# Fitting a minibinder to a DUF86 domain-containing protein

How do you cover a greasy stretch of helices while satisfying the charged and hydroxyl-bearing side chains scattered around it? That is the problem at this site on a DUF86 domain-containing protein from unclassified Pseudolabrys. All structures and binding outcomes here come from computation, not experiment.

Target sequence: MYLDVIWWLLARTDLSGIAKEMVIKSAIITLSSILEALLEISAGGIFASIKGVKPRLDRACENKWISEQERDSLKQLWDHRNNVHIRLLDTHEFNKYRPEHFNVPRQAFGVLMQNLKRWHERRESGEALK

Starting 87-residue minibinder: LSRSEIIDILEELFKEVFIAIDANEDPDKAPPVLKKLAKDDDEFAVPIEKEEDGDGGDDRRPDLAFFLLVALFFAQEKVKELLEELD

This is the structural model for those sequences.
Amino acid sequence: MYLDVIWWLLARTDLSGIAKEMVIKSAIITLSSILEALLEISAGGIFASIKGVKPRLDRACENKWISEQERDSLKQLWDHRNNVHIRLLDTHEFNKYRPEHFNVPRQAFGVLMQNLKRWHERRESGEALK
Amino acid sequence: LSRSEIIDILEELFKEVFIAIDANEDPDKAPPVLKKLAKDDDEFAVPIEKEEDGDGGDDRRPDLAFFLLVALFFAQEKVKELLEELD
Repeated sequence: MYLDVIWWLLARTDLSGIAKEMVIKSAIITLSSILEALLEISAGGIFASIKGVKPRLDRACENKWISEQERDSLKQLWDHRNNVHIRLLDTHEFNKYRPEHFNVPRQAFGVLMQNLKRWHERRESGEALK
Repeated sequence: LSRSEIIDILEELFKEVFIAIDANEDPDKAPPVLKKLAKDDDEFAVPIEKEEDGDGGDDRRPDLAFFLLVALFFAQEKVKELLEELD
């Protein structure tokens, strides 16, 4: 009898929902780490003397590699990374991360990667120098 | 590794992260191996013991979310390794 009540309470605890929220938070951390690495690998050239993720995003926008909207979405991703609490979850509703939180920065991320890749390929080939 | 090659690796990790995000939001969109894991865990309306059917050698399927957490952890570690190569 009381084991059934205990089992019922454990089954009603939304462990799957908590785990799904942890996946979202971990994805934000991982994407932000990739963004930071992408900008750091380009530090010796386009970002010379520029430190930090947000100022480097501003320089990429100044160079027309990303739009102002794309820059702002990547800055927002970085702000979410700084606010993520892995150890203690708020409620599902309070920490809700919706598909638009990923789809907008997803495009901006892709655009940035392609332009940085083209830039490095031109430098490695030497074609732009001549 | 050239910088262009490192960017290629980062692009692959970026794609893997979004595969995990998409699978987390809709398990039916997951790659086939992940769909098998998700379907085994999605129907928790009945005690599991009968569904396991006494095939005690096989493991319980992990929740898809836990599998995705492990994959994301390895992606994070790979990014750290790539950053160390830049130094």

The binder lays helices 1 and 3 across the site. Each variant is compared with the parent sequence, meaning the best design so far. Changes are always in the binder, and target residues are labelled as such.

## 1. R3->H, L69->E, L83->I

R3 in helix 1 touches target I41 and H120 and hydrogen-bonds to the I41 backbone. In helix 3, L69 meets target M22 and V23, and L83 meets target A37 and E40. The variant gives a predicted affinity loss.

H3 loses the hydrogen bond, E69 leaves target M22, and I83 leaves target E40. A carboxylate on a nonpolar patch is a plausible cost, though no change is isolated.

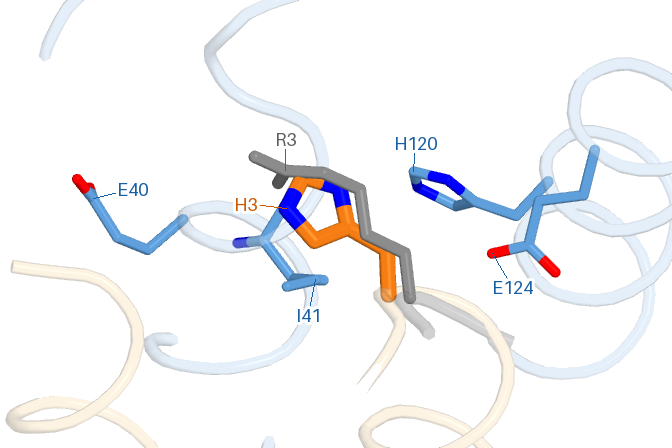
R3->H beside target I41 and H120, with the old side chain gray, the new one orange and target residues blue. Here and below, any dashes link polar atoms that lie close in one sampled model; the description keeps to bonds found in a majority of the models.

## 2. R3->Y

This time only the arginine against target I41 and H120 changes. The prediction: a much worse binder.

Y3 keeps target H120 and makes a backbone hydrogen bond to target E124, but loses target I41 as the pose shifts. The large, rigid ring probably fits poorly here.

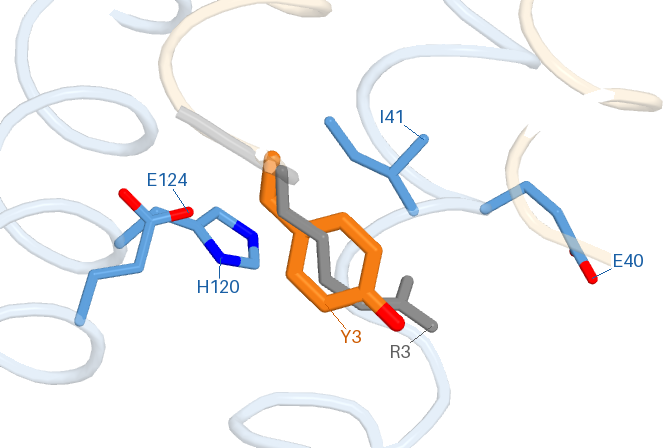
R3->Y with target I41, H120 and E124.

## 3. A65->R

A65 in helix 3 touches target A19. Modelled affinity after the change stands above that of the parent sequence, so R65 is carried forward.

Arginine also reaches target K20 and V23, while binder E25 gains a salt bridge to target K20. Binder F44 and V46 pick up target W7 and A11, respectively. These gains apparently outweigh placing two positive charges close together.

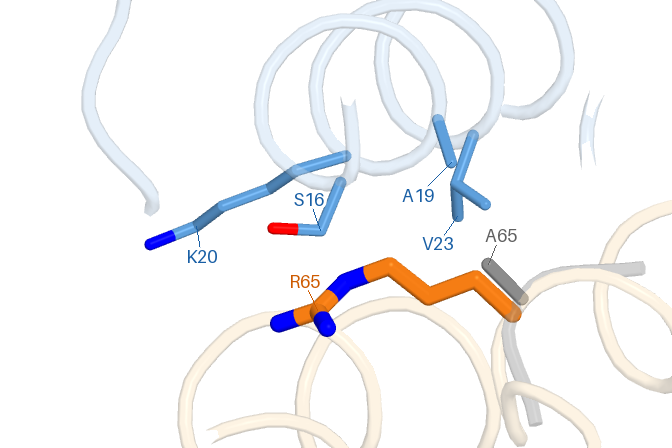
A65->R with target A19, K20 and V23.

## 4. E11->K, F14->Y, A20->D

In helix 1, E11 touches target M113, F14 sits among target L31, R106, F109 and M113, and A20 grazes target V23. In the model, these changes appear to compromise binding severely.

No reliable pose emerges. Charge reversal at position 11 or a carboxylate beside valine could be responsible, but the effects cannot be separated.

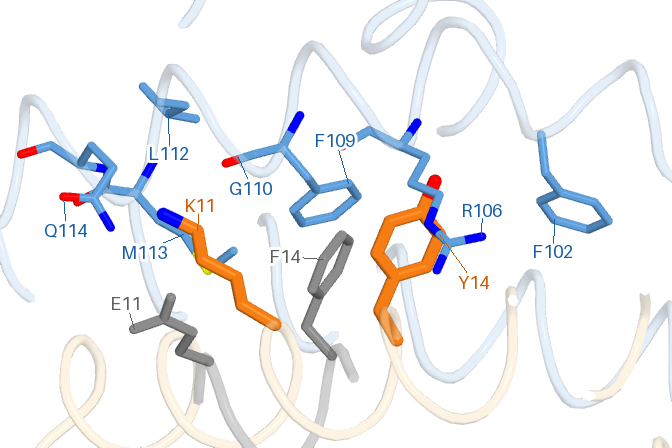
F14->Y and E11->K laid onto the parent pose, near target R106, F109 and M113.

## 5. F66->Y

In the current parent, F66 of helix 3 rests against target I6, W7 and L10. Following the change, predicted binding is essentially unaltered, and F66 stays.

Y66 touches target L10 and A19, and binder F44 loses its backbone hydrogen bond to target W7. This spot seems to accept either ring.

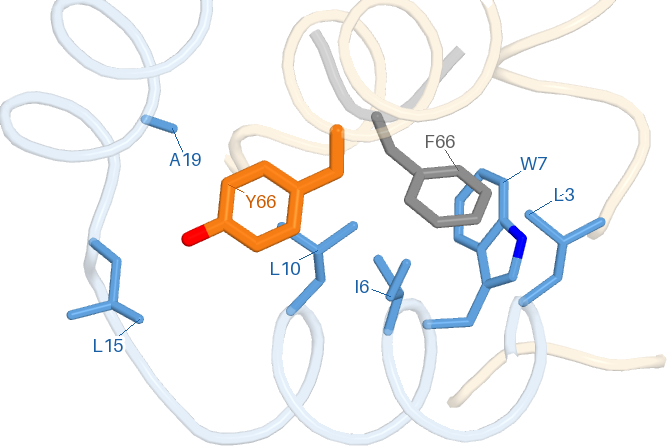
F66->Y with target I6, W7, L10 and A19.

## 6. R3->L, F44->Y, L68->K

R3 contacts target I41 and H120, F44 in helix 2 contacts target W7, and L68 in helix 3 covers target V23. With these changes, the computed complex is far weaker.

The binder cannot be placed with confidence. Lysine against a nonpolar valine is one possible cause.

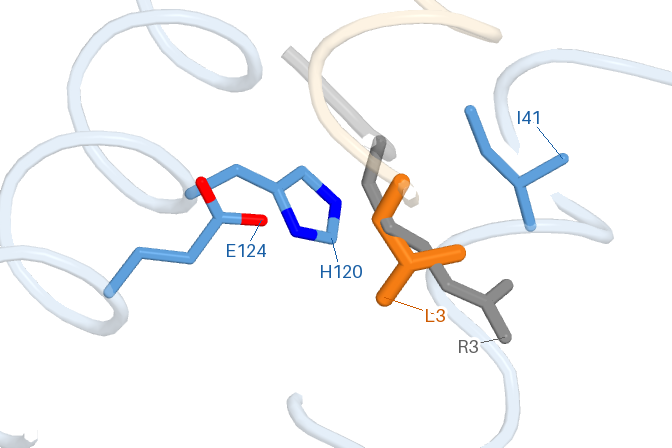
R3->L with target I41, H120 and E124.

## 7. E11->P, F18->H, V46->W

E11 lies on target M113, F18 in the same helix on target L31, F102 and R106, and loop residue V46 on target A11. The result is a large predicted affinity loss.

There is no dependable pose to inspect. Proline could disrupt helix 1, histidine makes a greasy contact more polar, and tryptophan may crowd the loop.

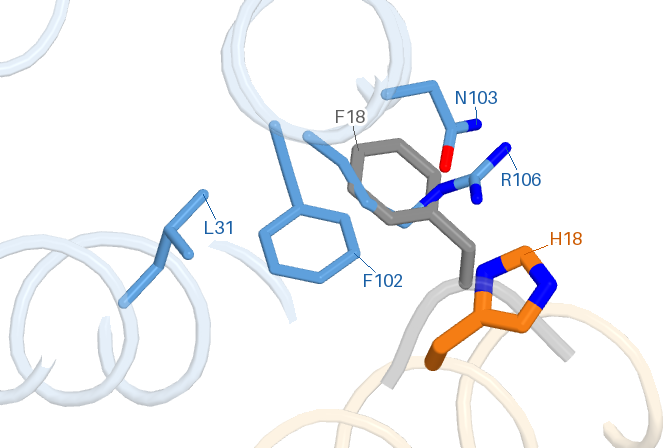
F18->H with target L31, F102 and R106.

## 8. N24->M

N24 in helix 1 touches target K20 and V23 and hydrogen-bonds to the K20 backbone. The computed verdict: a far worse binder.

M24 finds target L10, L15, V23 and I24, but the hydrogen bond goes, the pose moves, and binder V17 leaves target A27 and T30. The amide likely helps hold the helix in register.

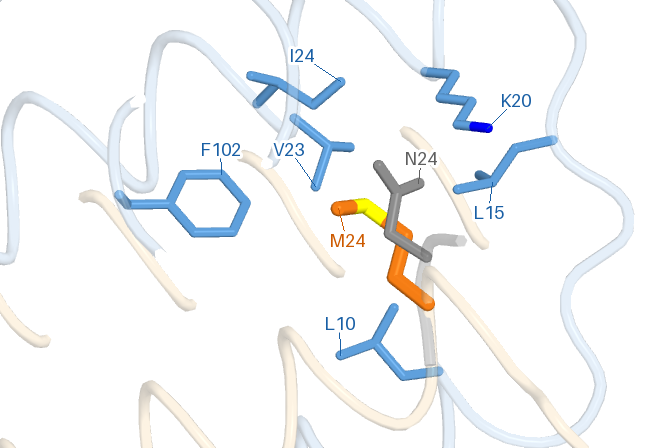
N24->M with target L10, L15, K20, V23 and I24.

## 9. L13->F, E25->D, L72->F

In helix 1, L13 brushes target I34, while E25 pairs with target K20 and touches target P99. L72 in helix 3 covers target V23, S26 and A27. Predicted affinity falls far below the parent's.

No trustworthy pose results. The rings may overfill the interface, or aspartate may be too short for the salt bridge.

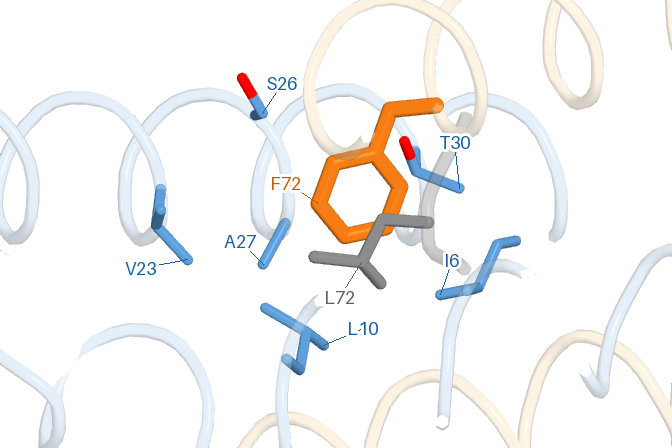
L72->F with target V23, S26 and A27.

## 10. R3->L

Leucine alone now replaces the arginine beside target I41 and H120. In the model, this appears neutral, and R3 stays.

L3 touches both residues without the hydrogen bond, suggesting that packing matters more here. Variant 6 therefore probably suffers from its other changes or their combination with this one.

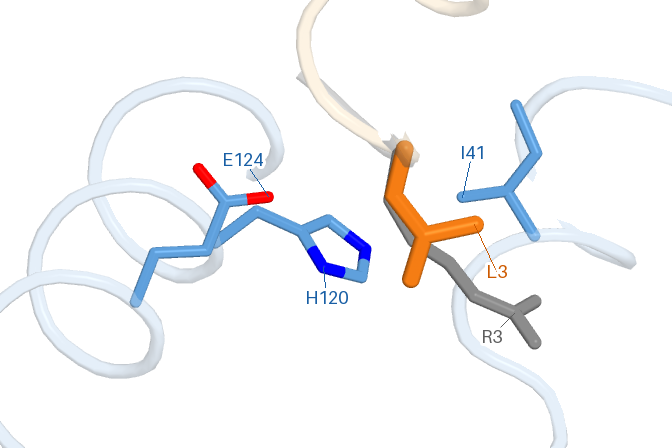
R3->L beside target I41 and H120.

## 11. D58->R, P62->I, L83->R

Loop residues D58 and P62 have no lasting target contact, while L83 lies on target A37 and E40. Following these changes, predicted binding is enhanced, and all three join the parent sequence.

R83 forms salt bridges with target E36 and E40 and still touches target A37. The loop positions remain unengaged, and binder F44 leaves target W7. Charge pairing is the likeliest benefit, although R83 is not tested alone.

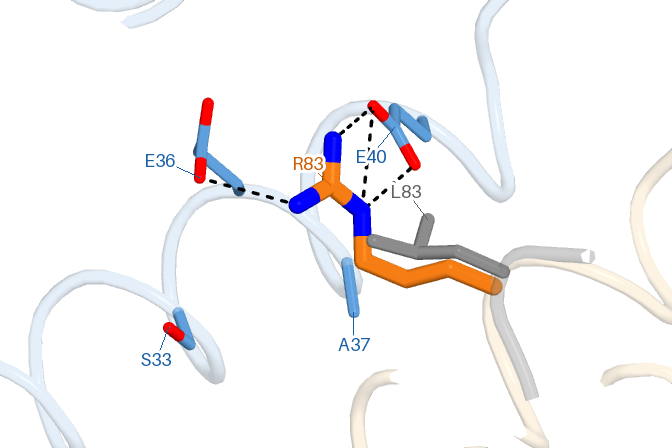
L83->R with target E36, A37 and E40.

## 12. I6->M, I7->T, V79->L

In helix 1, I6 touches target I41, and I7 nestles among target L38, I41, L116, K117 and H120. V79 in helix 3 meets target S33 and I34. With these changes, the modelled complex is much weaker.

M6 and L79 keep their partners, but T7 retains only target K117 and the pose shifts. That points toward threonine being too small and polar for this pocket.

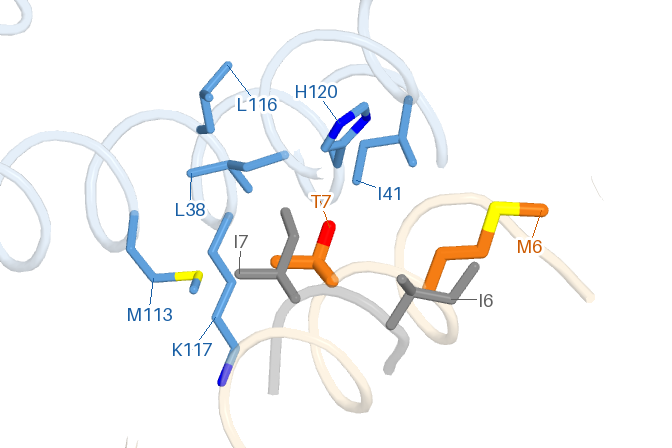
I7->T and I6->M with target L38, I41, L116, K117 and H120.

## 13. F14->Y, P47->R, Q76->R

F14 contacts target L31, R106, F109 and M113, and loop residue P47 has no consistent partner. Q76 in helix 3 hydrogen-bonds to target S26 and T30. Predicted affinity is near parity, so the parent stays.

Y14 trades target L31 for a hydrogen bond to the target R106 backbone. R76 preserves the hydrogen bonds and adds target I29. Both replacements seem to do much the same job as before.

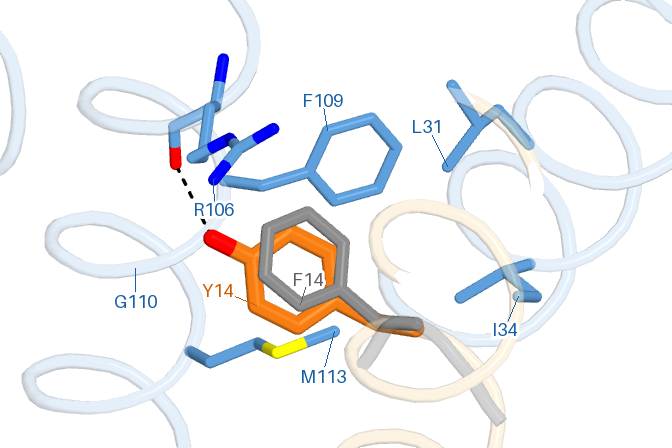
F14->Y with target L31, R106, F109 and M113.

## 14. N24->D, R65->Y, R83->M

N24 hydrogen-bonds to the target K20 backbone, R65 lies along target A19, K20 and V23, and R83 pairs with target E36 and E40. The prediction: a much poorer binder.

D24 only skims target K20, and the salt bridges from binder positions 25 and 83 disappear. Y65 keeps its neighbours and adds target S16, so the lost polar interactions are the likelier cause.

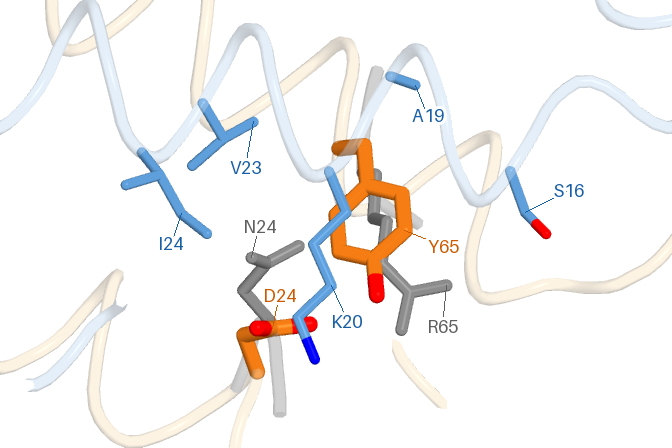
R65->Y and N24->D with target S16, A19, K20 and V23.

## 15. I7->D, R65->K, R83->H

I7 fills the pocket around target L38 and L116, R65 sits by target K20, and R83 bridges target E36 and E40. Computed affinity after these changes stands far below the parent's.

The binder's placement is uncertain. Burying aspartate should be costly, and mostly neutral histidine would be a poor partner for the glutamates.

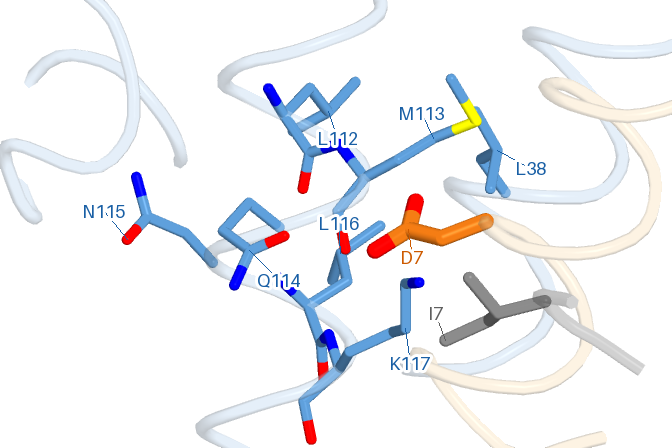
I7->D laid onto the parent pose, near target L38, L116 and K117.

## 16. I19->R

I19 in helix 1 makes no persistent contact with the target. In the model, replacing it appears to compromise binding badly.

R19 finds no steady partner either, yet binder I7 loses target L116, and binder V17 loses target A27 and T30. Direct contacts at position 19 do not explain this; the binder's own packing may be disturbed.

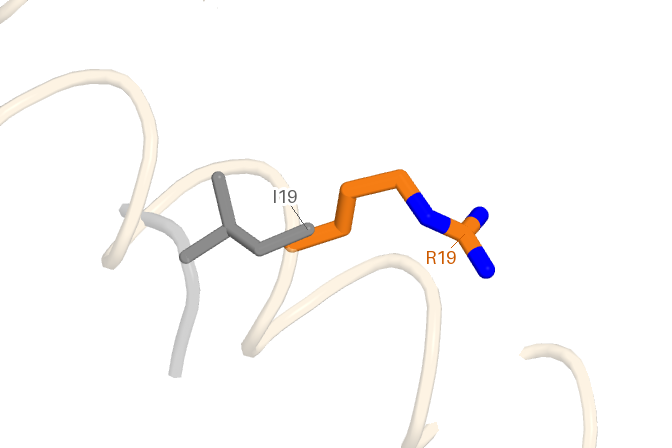
I19->R, with no target residue near enough to draw.

## 17. L69->W, V79->W, R83->N

Along helix 3, L69 touches target M22 and V23, V79 touches target S33 and I34, and R83 pairs with target E36 and E40. Following these changes, predicted binding is sharply reduced.

No convincing pose remains. The tryptophans may be too bulky, and asparagine cannot form salt bridges.

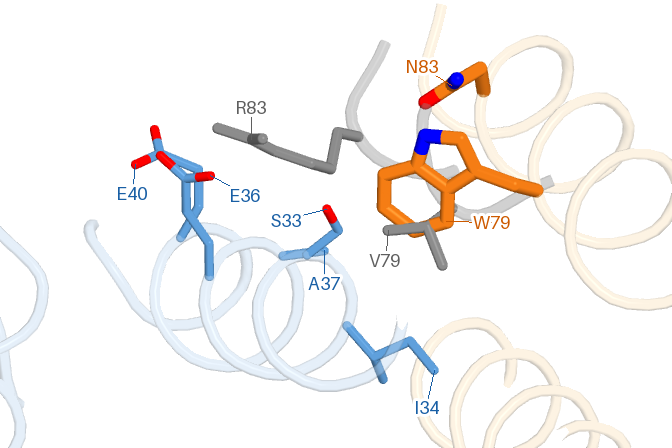
V79->W and R83->N with target S33, I34, E36 and E40.

## What this target wants from a binder

The best design is variant 11, which carries A65->R, D58->R, P62->I and L83->R. It has a confidently modelled interface and is predicted to bind better than the start.

Final sequence: LSRSEIIDILEELFKEVFIAIDANEDPDKAPPVLKKLAKDDDEFAVPIEKEEDGDGGRDRRIDLRFFLLVALFFAQEKVKELREELD

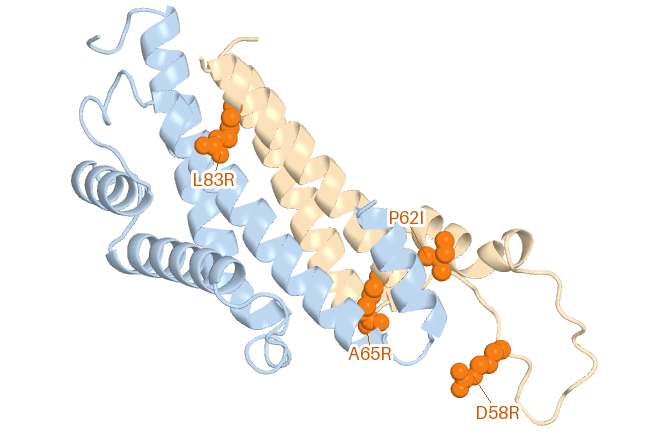
The final complex, with the target pale blue, the binder pale orange and side chains that differ from the start as orange spheres.

The predictions favor a hydrophobic stripe on helix 1, with I7 in the pocket around target L38 and aromatic F14 and F18 near target L31 and R106. L10, V17 and I21 complete it, alongside L68, L69, L72 and V79 on helix 3, though none of these positions is tested alone.

Around that core, they favor an amide at binder position 24 for the target K20 backbone and a hydrogen-bond donor at 76 for target S26 and T30. Arginine is favored at 65 and probably at 83, facing target E36 and E40. Position 3 accepts arginine or leucine, and 66 accepts phenylalanine or tyrosine.

They disfavor tyrosine at 3, methionine at 24 and arginine at 19, even though that last position lies off the interface. The combined changes also argue, less directly, against charged or polar replacements in the hydrophobic core, proline within helix 1, and bulky rings in place of the aliphatic residues of helix 3.